# Comparing nanobody variants against a teleost SAM domain-containing protein

The target is a SAM domain-containing protein from Teleostei.

Target sequence: MGHSCDISRMHCGIFVSKRVSLWSVEDVFEWVKDQFPAHTSMLHTAIIQHAISGRALLRLKDYHLEVLGVESEQQQKEILQDLLLLRVQEEINELSDICSATSAGL

Starting nanobody, numbered sequentially along its chain: QLQLVESGGGLVQAGGSLRLSCTASGSAVNEGWFRQGPGKEREFVAVIEVGGGAAYYVDSVKGRFTISRDNAKNTLYLQMNSLKSEDTAVYYCAAKQDPDALFFAYWGKGTRVTVSS

This is the structural model for those sequences.
Amino acid sequence: MGHSCDISRMHCGIFVSKRVSLWSVEDVFEWVKDQFPAHTSMLHTAIIQHAISGRALLRLKDYHLEVLGVESEQQQKEILQDLLLLRVQEEINELSDICSATSAGL
Amino acid sequence: QLQLVESGGGLVQAGGSLRLSCTASGSAVNEGWFRQGPGKEREFVAVIEVGGGAAYYVDSVKGRFTISRDNAKNTLYLQMNSLKSEDTAVYYCAAKQDPDALFFAYWGKGTRVTVSS
Repeated sequence: MGHSCDISRMHCGIFVSKRVSLWSVEDVFEWVKDQFPAHTSMLHTAIIQHAISGRALLRLKDYHLEVLGVESEQQQKEILQDLLLLRVQEEINELSDICSATSAGL
Repeated sequence: QLQLVESGGGLVQAGGSLRLSCTASGSAVNEGWFRQGPGKEREFVAVIEVGGGAAYYVDSVKGRFTISRDNAKNTLYLQMNSLKSEDTAVYYCAAKQDPDALFFAYWGKGTRVTVSS
């Protein structure tokens, strides 16, 4: 069943309570595989070879993608756009956690 | 700053085994082994996630090499079995201390492995 959406996840097809900042390398690899199936094994391999976890994924910039083997500017922009959406969802989830903690701490 | 010291390299006959060790001066979030053969660029060998135990390997060593960790000794291992001449390289231990880092920032000086035919 892992298909429900919650505020801790940007992609509603992944129903887990796991924040992106807690994603393991395997979680990142699976997300990249699902999100960018048209990209070469080089990107998927780079996630593993550099041990890129969720926290590192959230900080990925265009010059990092170049080093990781994604040389097409168009592909870089598409990847960065999806990463931006992932970061926005993570910020929303952080705000939700703050709201919950404030309610509990009153 | 994290320091990494490799040991266990040496000369070994093809088909033989060798175990590399890497002792770290502090905690890391990911650790791995890389190697650089004569006249080649450094390449990925294996990586392990600290705490989770998940391990990943380059295809050419799958089934022959095993990465593992002894958390009590803060030591990373690479068990290398069924060695081939193509495994001849300087082997480097690498680590990340910052989970936000994209790349391994800490590297050992390397230990040489020579596989003779």

All structures and outcomes here are computed predictions, and none comes from an experiment.

## Design 1

Q: Can you tell me whether P99L in the binder damages its interface with the target?

A: No, it is predicted to benefit binding. Like proline, leucine rests against the target's helical R55, but a backbone hydrogen bond to target A56 replaces one to S53. Leucine has the backbone NH that proline lacks, which may help. Although binder D100 stops packing against R55, this design becomes the parent, on which the next replacement is made.

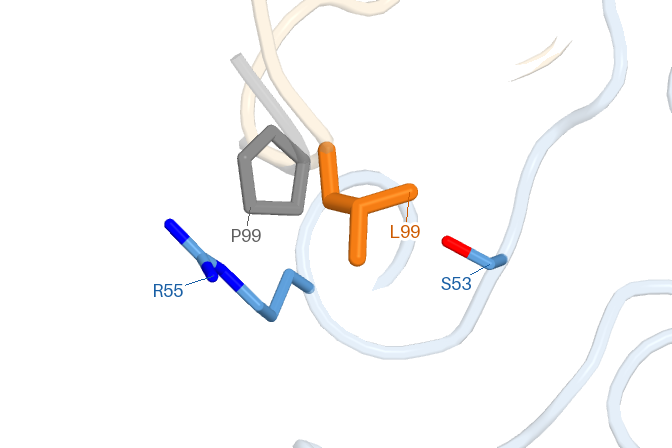
P99L is shown near target S53 and R55, with the old side chain gray, the new one orange and target residues blue. The close-ups each come from a single predicted structure, whose polar contacts are dashed; the text follows the consensus of the predictions, so the two can differ.

## Design 2

Q: Is the V47Y variant a stronger binder?

A: No, it is predicted to be far weaker. The parent's V47 touches A51 in a target loop, whereas tyrosine leaves the binder with no reliable placement. The ring probably needs more room than this spot offers, so valine stays.

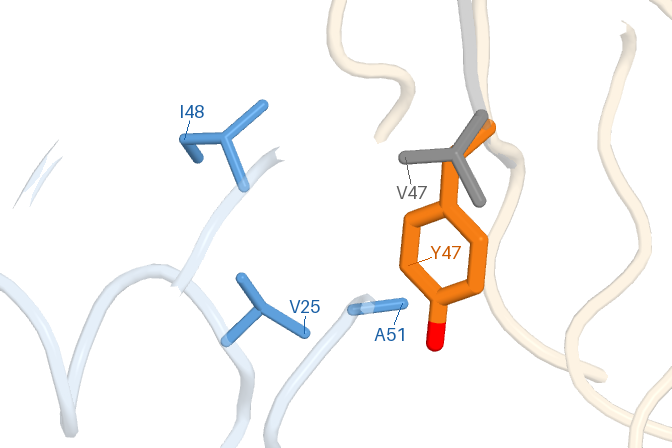
V47Y is shown with target V25, I48 and A51.

## Design 3

Q: Would dropping E49L from the panel mean missing a better binder?

A: Yes, keep it; it is expected to bind better. Glutamate touches target S24 and V25 and hydrogen-bonds to the V25 backbone. Leucine only packs against V25, but a nonpolar side chain plausibly suits that valine better than a charge does.

Elsewhere, binder L99 gains packing and a backbone hydrogen bond with target S53. Binder N30 loses its hydrogen bond to target A51, while binder F44 and Y56 lose contact with target I48 and V25, respectively. E49L joins P99L in the parent.

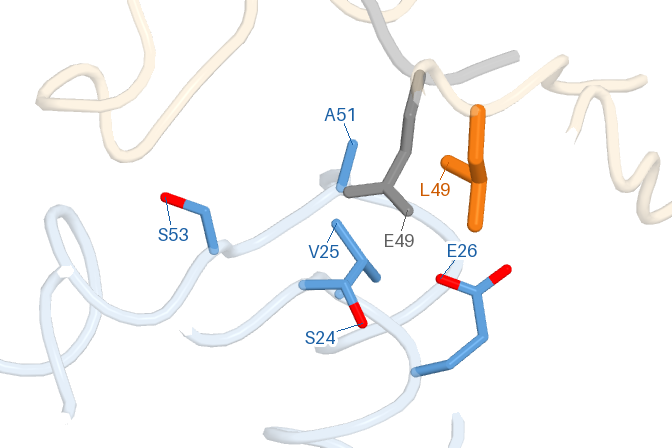
E49L is shown with target S24, V25, E26, A51 and S53.

## Design 4

Q: Is binding impaired by L102S?

A: Yes, severely, according to the prediction. Binder L102 lies against target A56, L60 and H64, and with serine no dependable complex emerges. A small polar group is probably a poor cover for this largely nonpolar patch. The parent is unchanged.

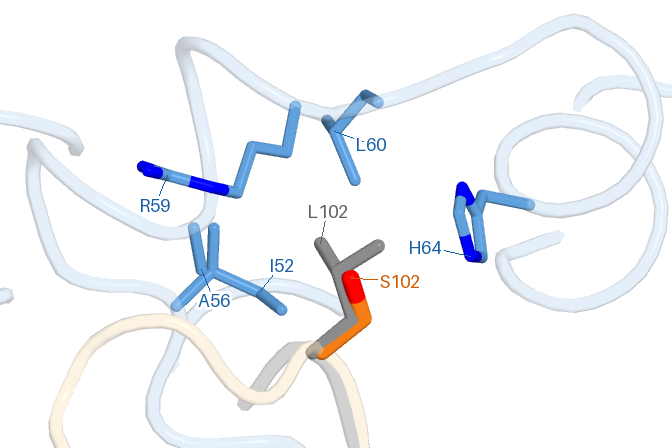
L102S is shown with target I52, A56, R59, L60 and H64.

## Design 5

Q: Does returning to proline with L99P damage the interface?

A: Yes, predicted binding suffers. Binder L99 packs against target S53 and R55, and its backbone hydrogen-bonds to S53 and A56. Proline only grazes target A51 and S53. Binder D100 regains its packing against R55, but binder K96 loses its own against A51. The missing bonds and looser fit probably explain the decline, and leucine stays.

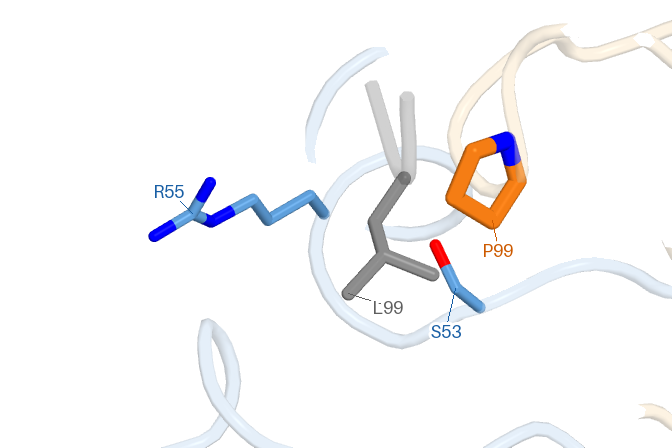
L99P is shown beside target S53 and R55.

## Design 6

Q: Does L102F make a stronger binder?

A: No, it is modelled as a weaker one. Phenylalanine keeps leucine's contacts with target A56, L60 and H64 and also reaches I52 and L68. Its binder neighbour F103, however, loses L68. The adjacent rings may compete for space, so touching more of the target need not mean fitting better. The replacement is set aside.

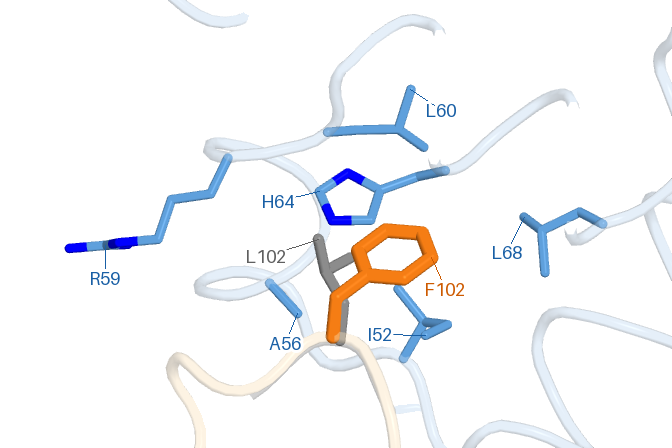
L102F is shown among target I52, A56, L60, H64 and L68.

## Design 7

Q: If I leave F104W off the panel, do I miss a better binder?

A: No, it is predicted to bind about the same. Either ring lies against target H50 and A51. Tryptophan adds a hydrogen bond to the backbone of target Q49, while binder K96 stops packing against A51. The gain and loss may cancel, and the parent keeps F104.

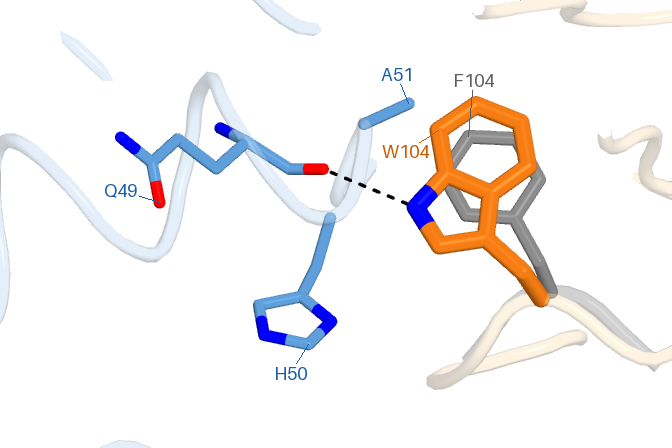
F104W is shown with target Q49, H50 and A51.

## Design 8

Q: Is binding impaired by L49W?

A: Yes, predicted binding is greatly impaired. Leucine touches target V25, and tryptophan touches both V25 and I48, so the contacts alone do not explain the drop. The bulky ring may fit awkwardly against these helical residues. L49 remains.

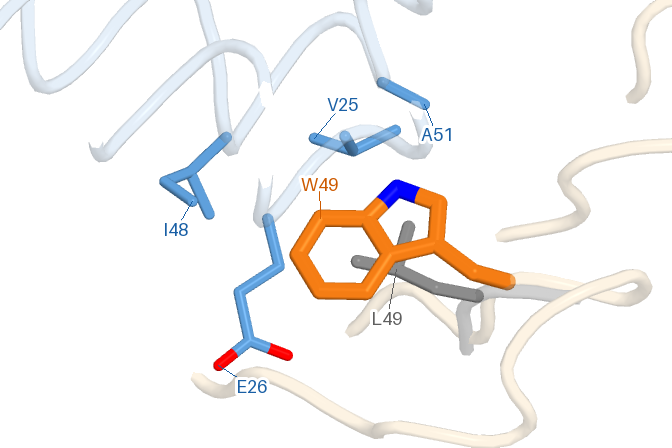
L49W is shown with target V25, E26, I48 and A51.

## Design 9

Q: Can you tell me whether L102V damages the interface?

A: No, binding is expected to benefit. Valine keeps leucine's contacts with target L60 and H64 and gives up A56. Nothing in that loss obviously explains a gain, but a shorter, less flexible side chain may settle more easily while staying nonpolar, unlike serine. L102V joins P99L and E49L in the parent.

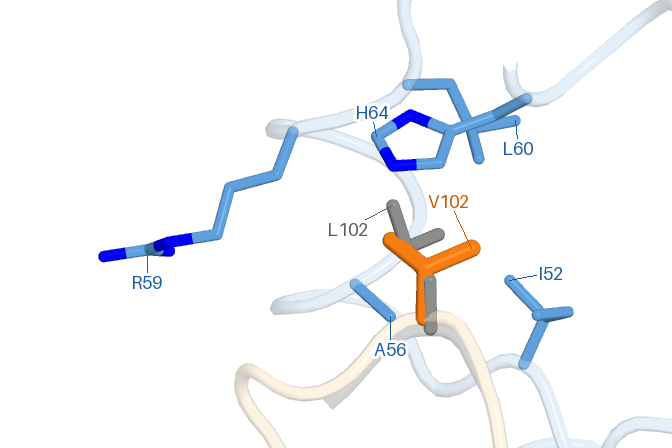
L102V is shown with target I52, A56, R59, L60 and H64.

## Design 10

Q: With V102 now in the binder, is the L99P variant stronger?

A: No, it is again predicted to be weaker. Proline still touches target R55, and binder D100 regains packing there, but leucine's packing against target S53 and its backbone hydrogen bonds to S53 and A56 disappear. A similar result in different parents suggests that proline suits this stretch of the target poorly. L99 is retained.

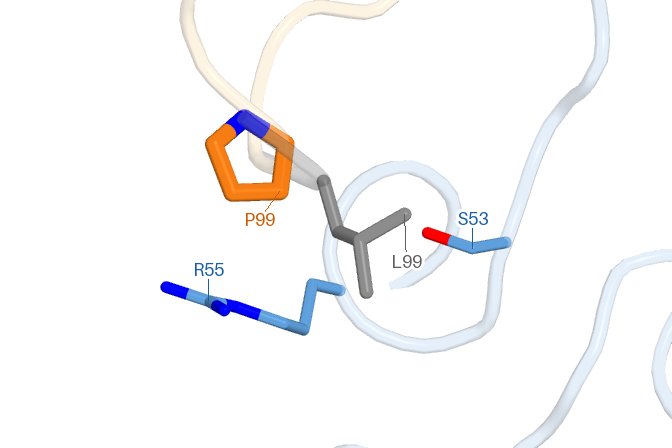
L99P is shown with target S53 and R55.

## Design 11

Q: Would dropping L99S mean missing a better binder?

A: No, drop it; computed binding declines. Serine preserves the backbone hydrogen bonds to target S53 and A56 and adds a hydrogen bond to R55, but loses leucine's packing against S53 and R55. Leucine's advantage therefore seems to involve its side chain as well as its backbone. Even charged arginine has a hydrocarbon stem for a nonpolar group to lean on.

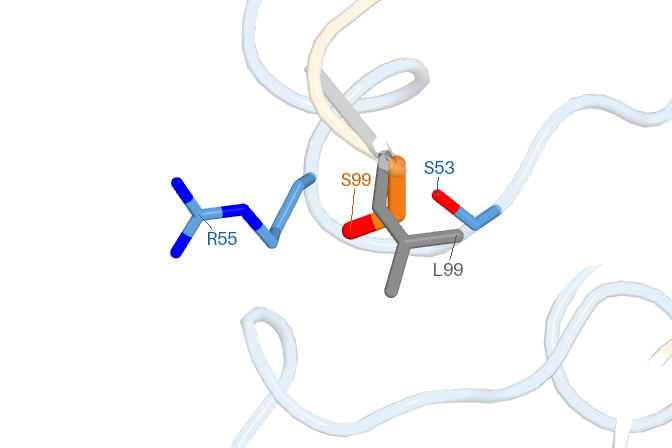
L99S is shown beside target S53 and R55.

## Design 12

Q: Does F103Y impair binding?

A: Yes, it is predicted to. Binder F103 nestles among the target's helical residues H50, H64, V67 and L68, whereas tyrosine keeps only H64 and V67. The added hydroxyl may push the ring out of a snug position, since burying a polar group without a partner is costly. Phenylalanine stays.

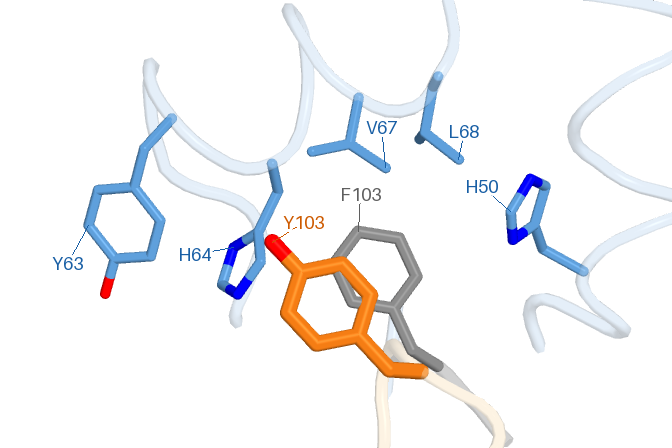
F103Y is shown among target H50, Y63, H64, V67 and L68.

## Design 13

Q: Would K96R damage the interface between binder and target?

A: Yes, predicted binding suffers badly. Binder K96 hydrogen-bonds to the backbone of target H50 and A51, where a helix gives way to a loop, and packs against A51. With arginine, the binder cannot be placed with confidence. The positive charge is preserved, so lysine's size and compact amino tip probably matter. The parent keeps K96.

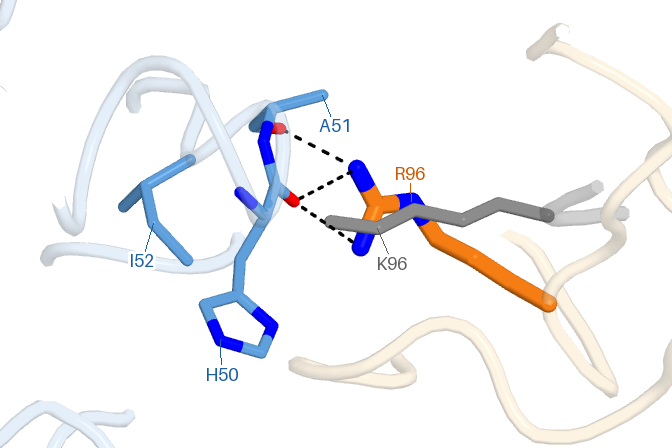
K96R is shown with target H50, A51 and I52.

## Design 14

Q: Is the Y56A variant a stronger binder?

A: No, it is expected to be weaker. Binder Y56 rests on target I48, which alanine hardly reaches, and binder L99 also loses its packing against target S53. The ring seems to supply the reach needed to cover the nonpolar isoleucine, and Y56 is kept.

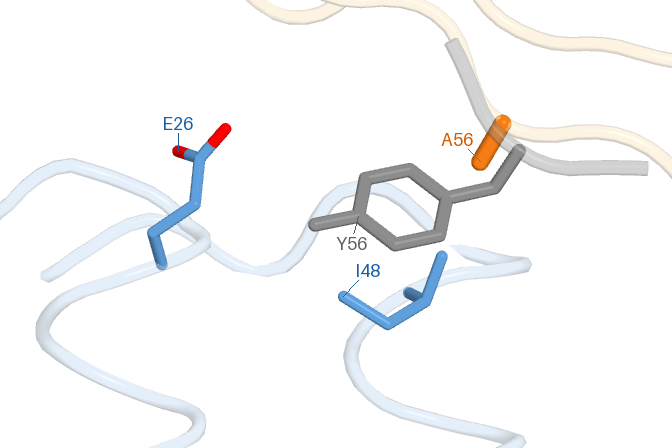
Y56A is shown with target E26 and I48.

## Design 15

Q: If I leave N30Y off the panel, do I miss a better binder?

A: No, leave it off; predicted binding falls sharply. Asparagine touches target A51, and tyrosine adds V25, but the binder shifts on the target. Binder L49, K96 and L99 lose their packing against target V25, A51 and S53, respectively. The larger residue appears to win its new contact by unseating established ones.

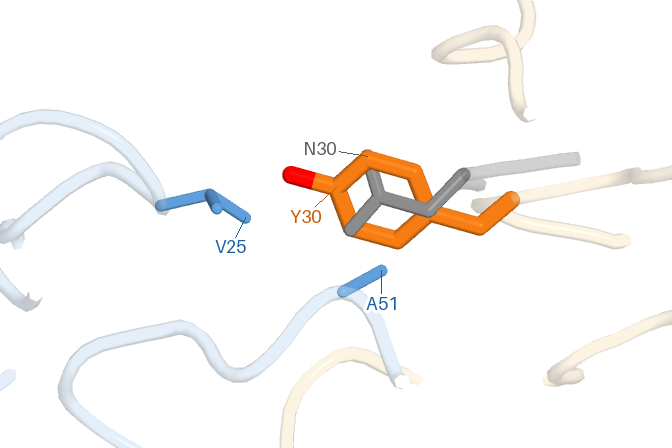
N30Y is shown with target V25 and A51.

## Design 16

Q: Is binding impaired by K96N?

A: Yes, modelled binding is heavily impaired. Lysine's hydrogen bonds to target H50 and A51 and its packing against A51 vanish, and asparagine finds no lasting contact in their place. It can donate hydrogen bonds, but it is uncharged and probably too short to reach that backbone. K96 stays.

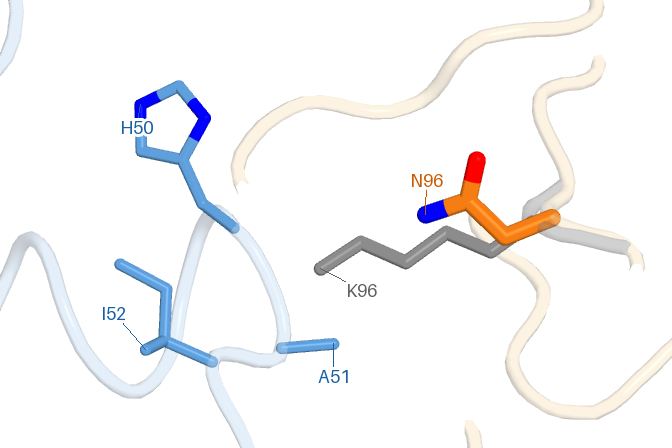
K96N is shown beside target H50, A51 and I52.

## Design 17

Q: Can you tell me whether K96A damages the interface?

A: Yes, binding is predicted to suffer greatly. Alanine removes the amino group that bonds to the backbone of target H50 and A51, and no convincing bound arrangement results. Taken with arginine and asparagine, this suggests that the site needs lysine's particular combination of reach, shape and charge. The parent stands.

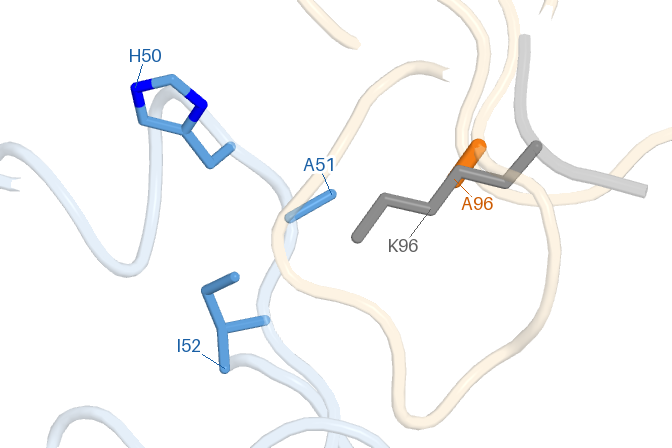
K96A, laid onto the parent's pose, is shown with target H50, A51 and I52.

## What this target wants from a binder

The best of the series is design 9, which carries E49L, P99L and L102V. It ranks far above the starting nanobody, and its interface is predicted with confidence.

Its sequence: QLQLVESGGGLVQAGGSLRLSCTASGSAVNEGWFRQGPGKEREFVAVILVGGGAAYYVDSVKGRFTISRDNAKNTLYLQMNSLKSEDTAVYYCAAKQDLDAVFFAYWGKGTRVTVSS

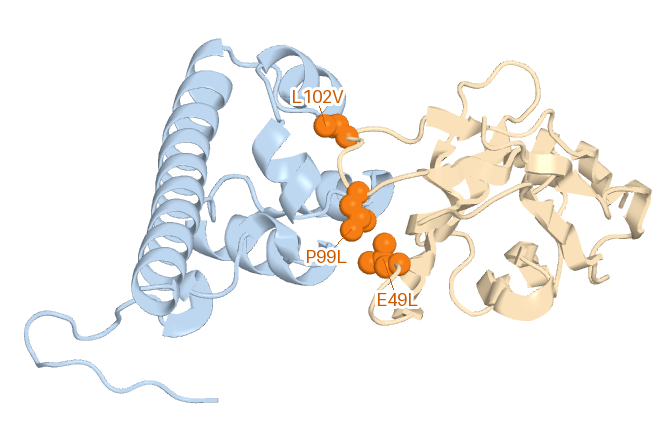
The whole final complex is shown with the target pale blue, the binder pale orange and the side chains that differ from the start as orange spheres.

The predictions favor lysine at binder position 96, bonded to the backbone of target H50 and A51, over every alternative tried. Around it they favor nonpolar side chains of moderate size: leucine at 49 against target V25, valine at 102 against target L60 and H64, and leucine at 99, which combines packing against target S53 and R55 with backbone hydrogen bonds.

Aromatic rings are favored at particular binder positions: phenylalanine at 103 among target H50, H64, V67 and L68, tyrosine at 56 over target I48, and either phenylalanine or tryptophan at 104 beside target H50. Binder D100 forms salt bridges with target R55 and R59, and binder F44 touches target Q49, though no replacement tests either.

The predictions argue against large rings at binder positions 30, 47, 49 and 102, even where they add contacts. They also disfavor glutamate at 49, serine at 99 or 102, proline at 99, an added hydroxyl at 103 and trimming 56 to alanine.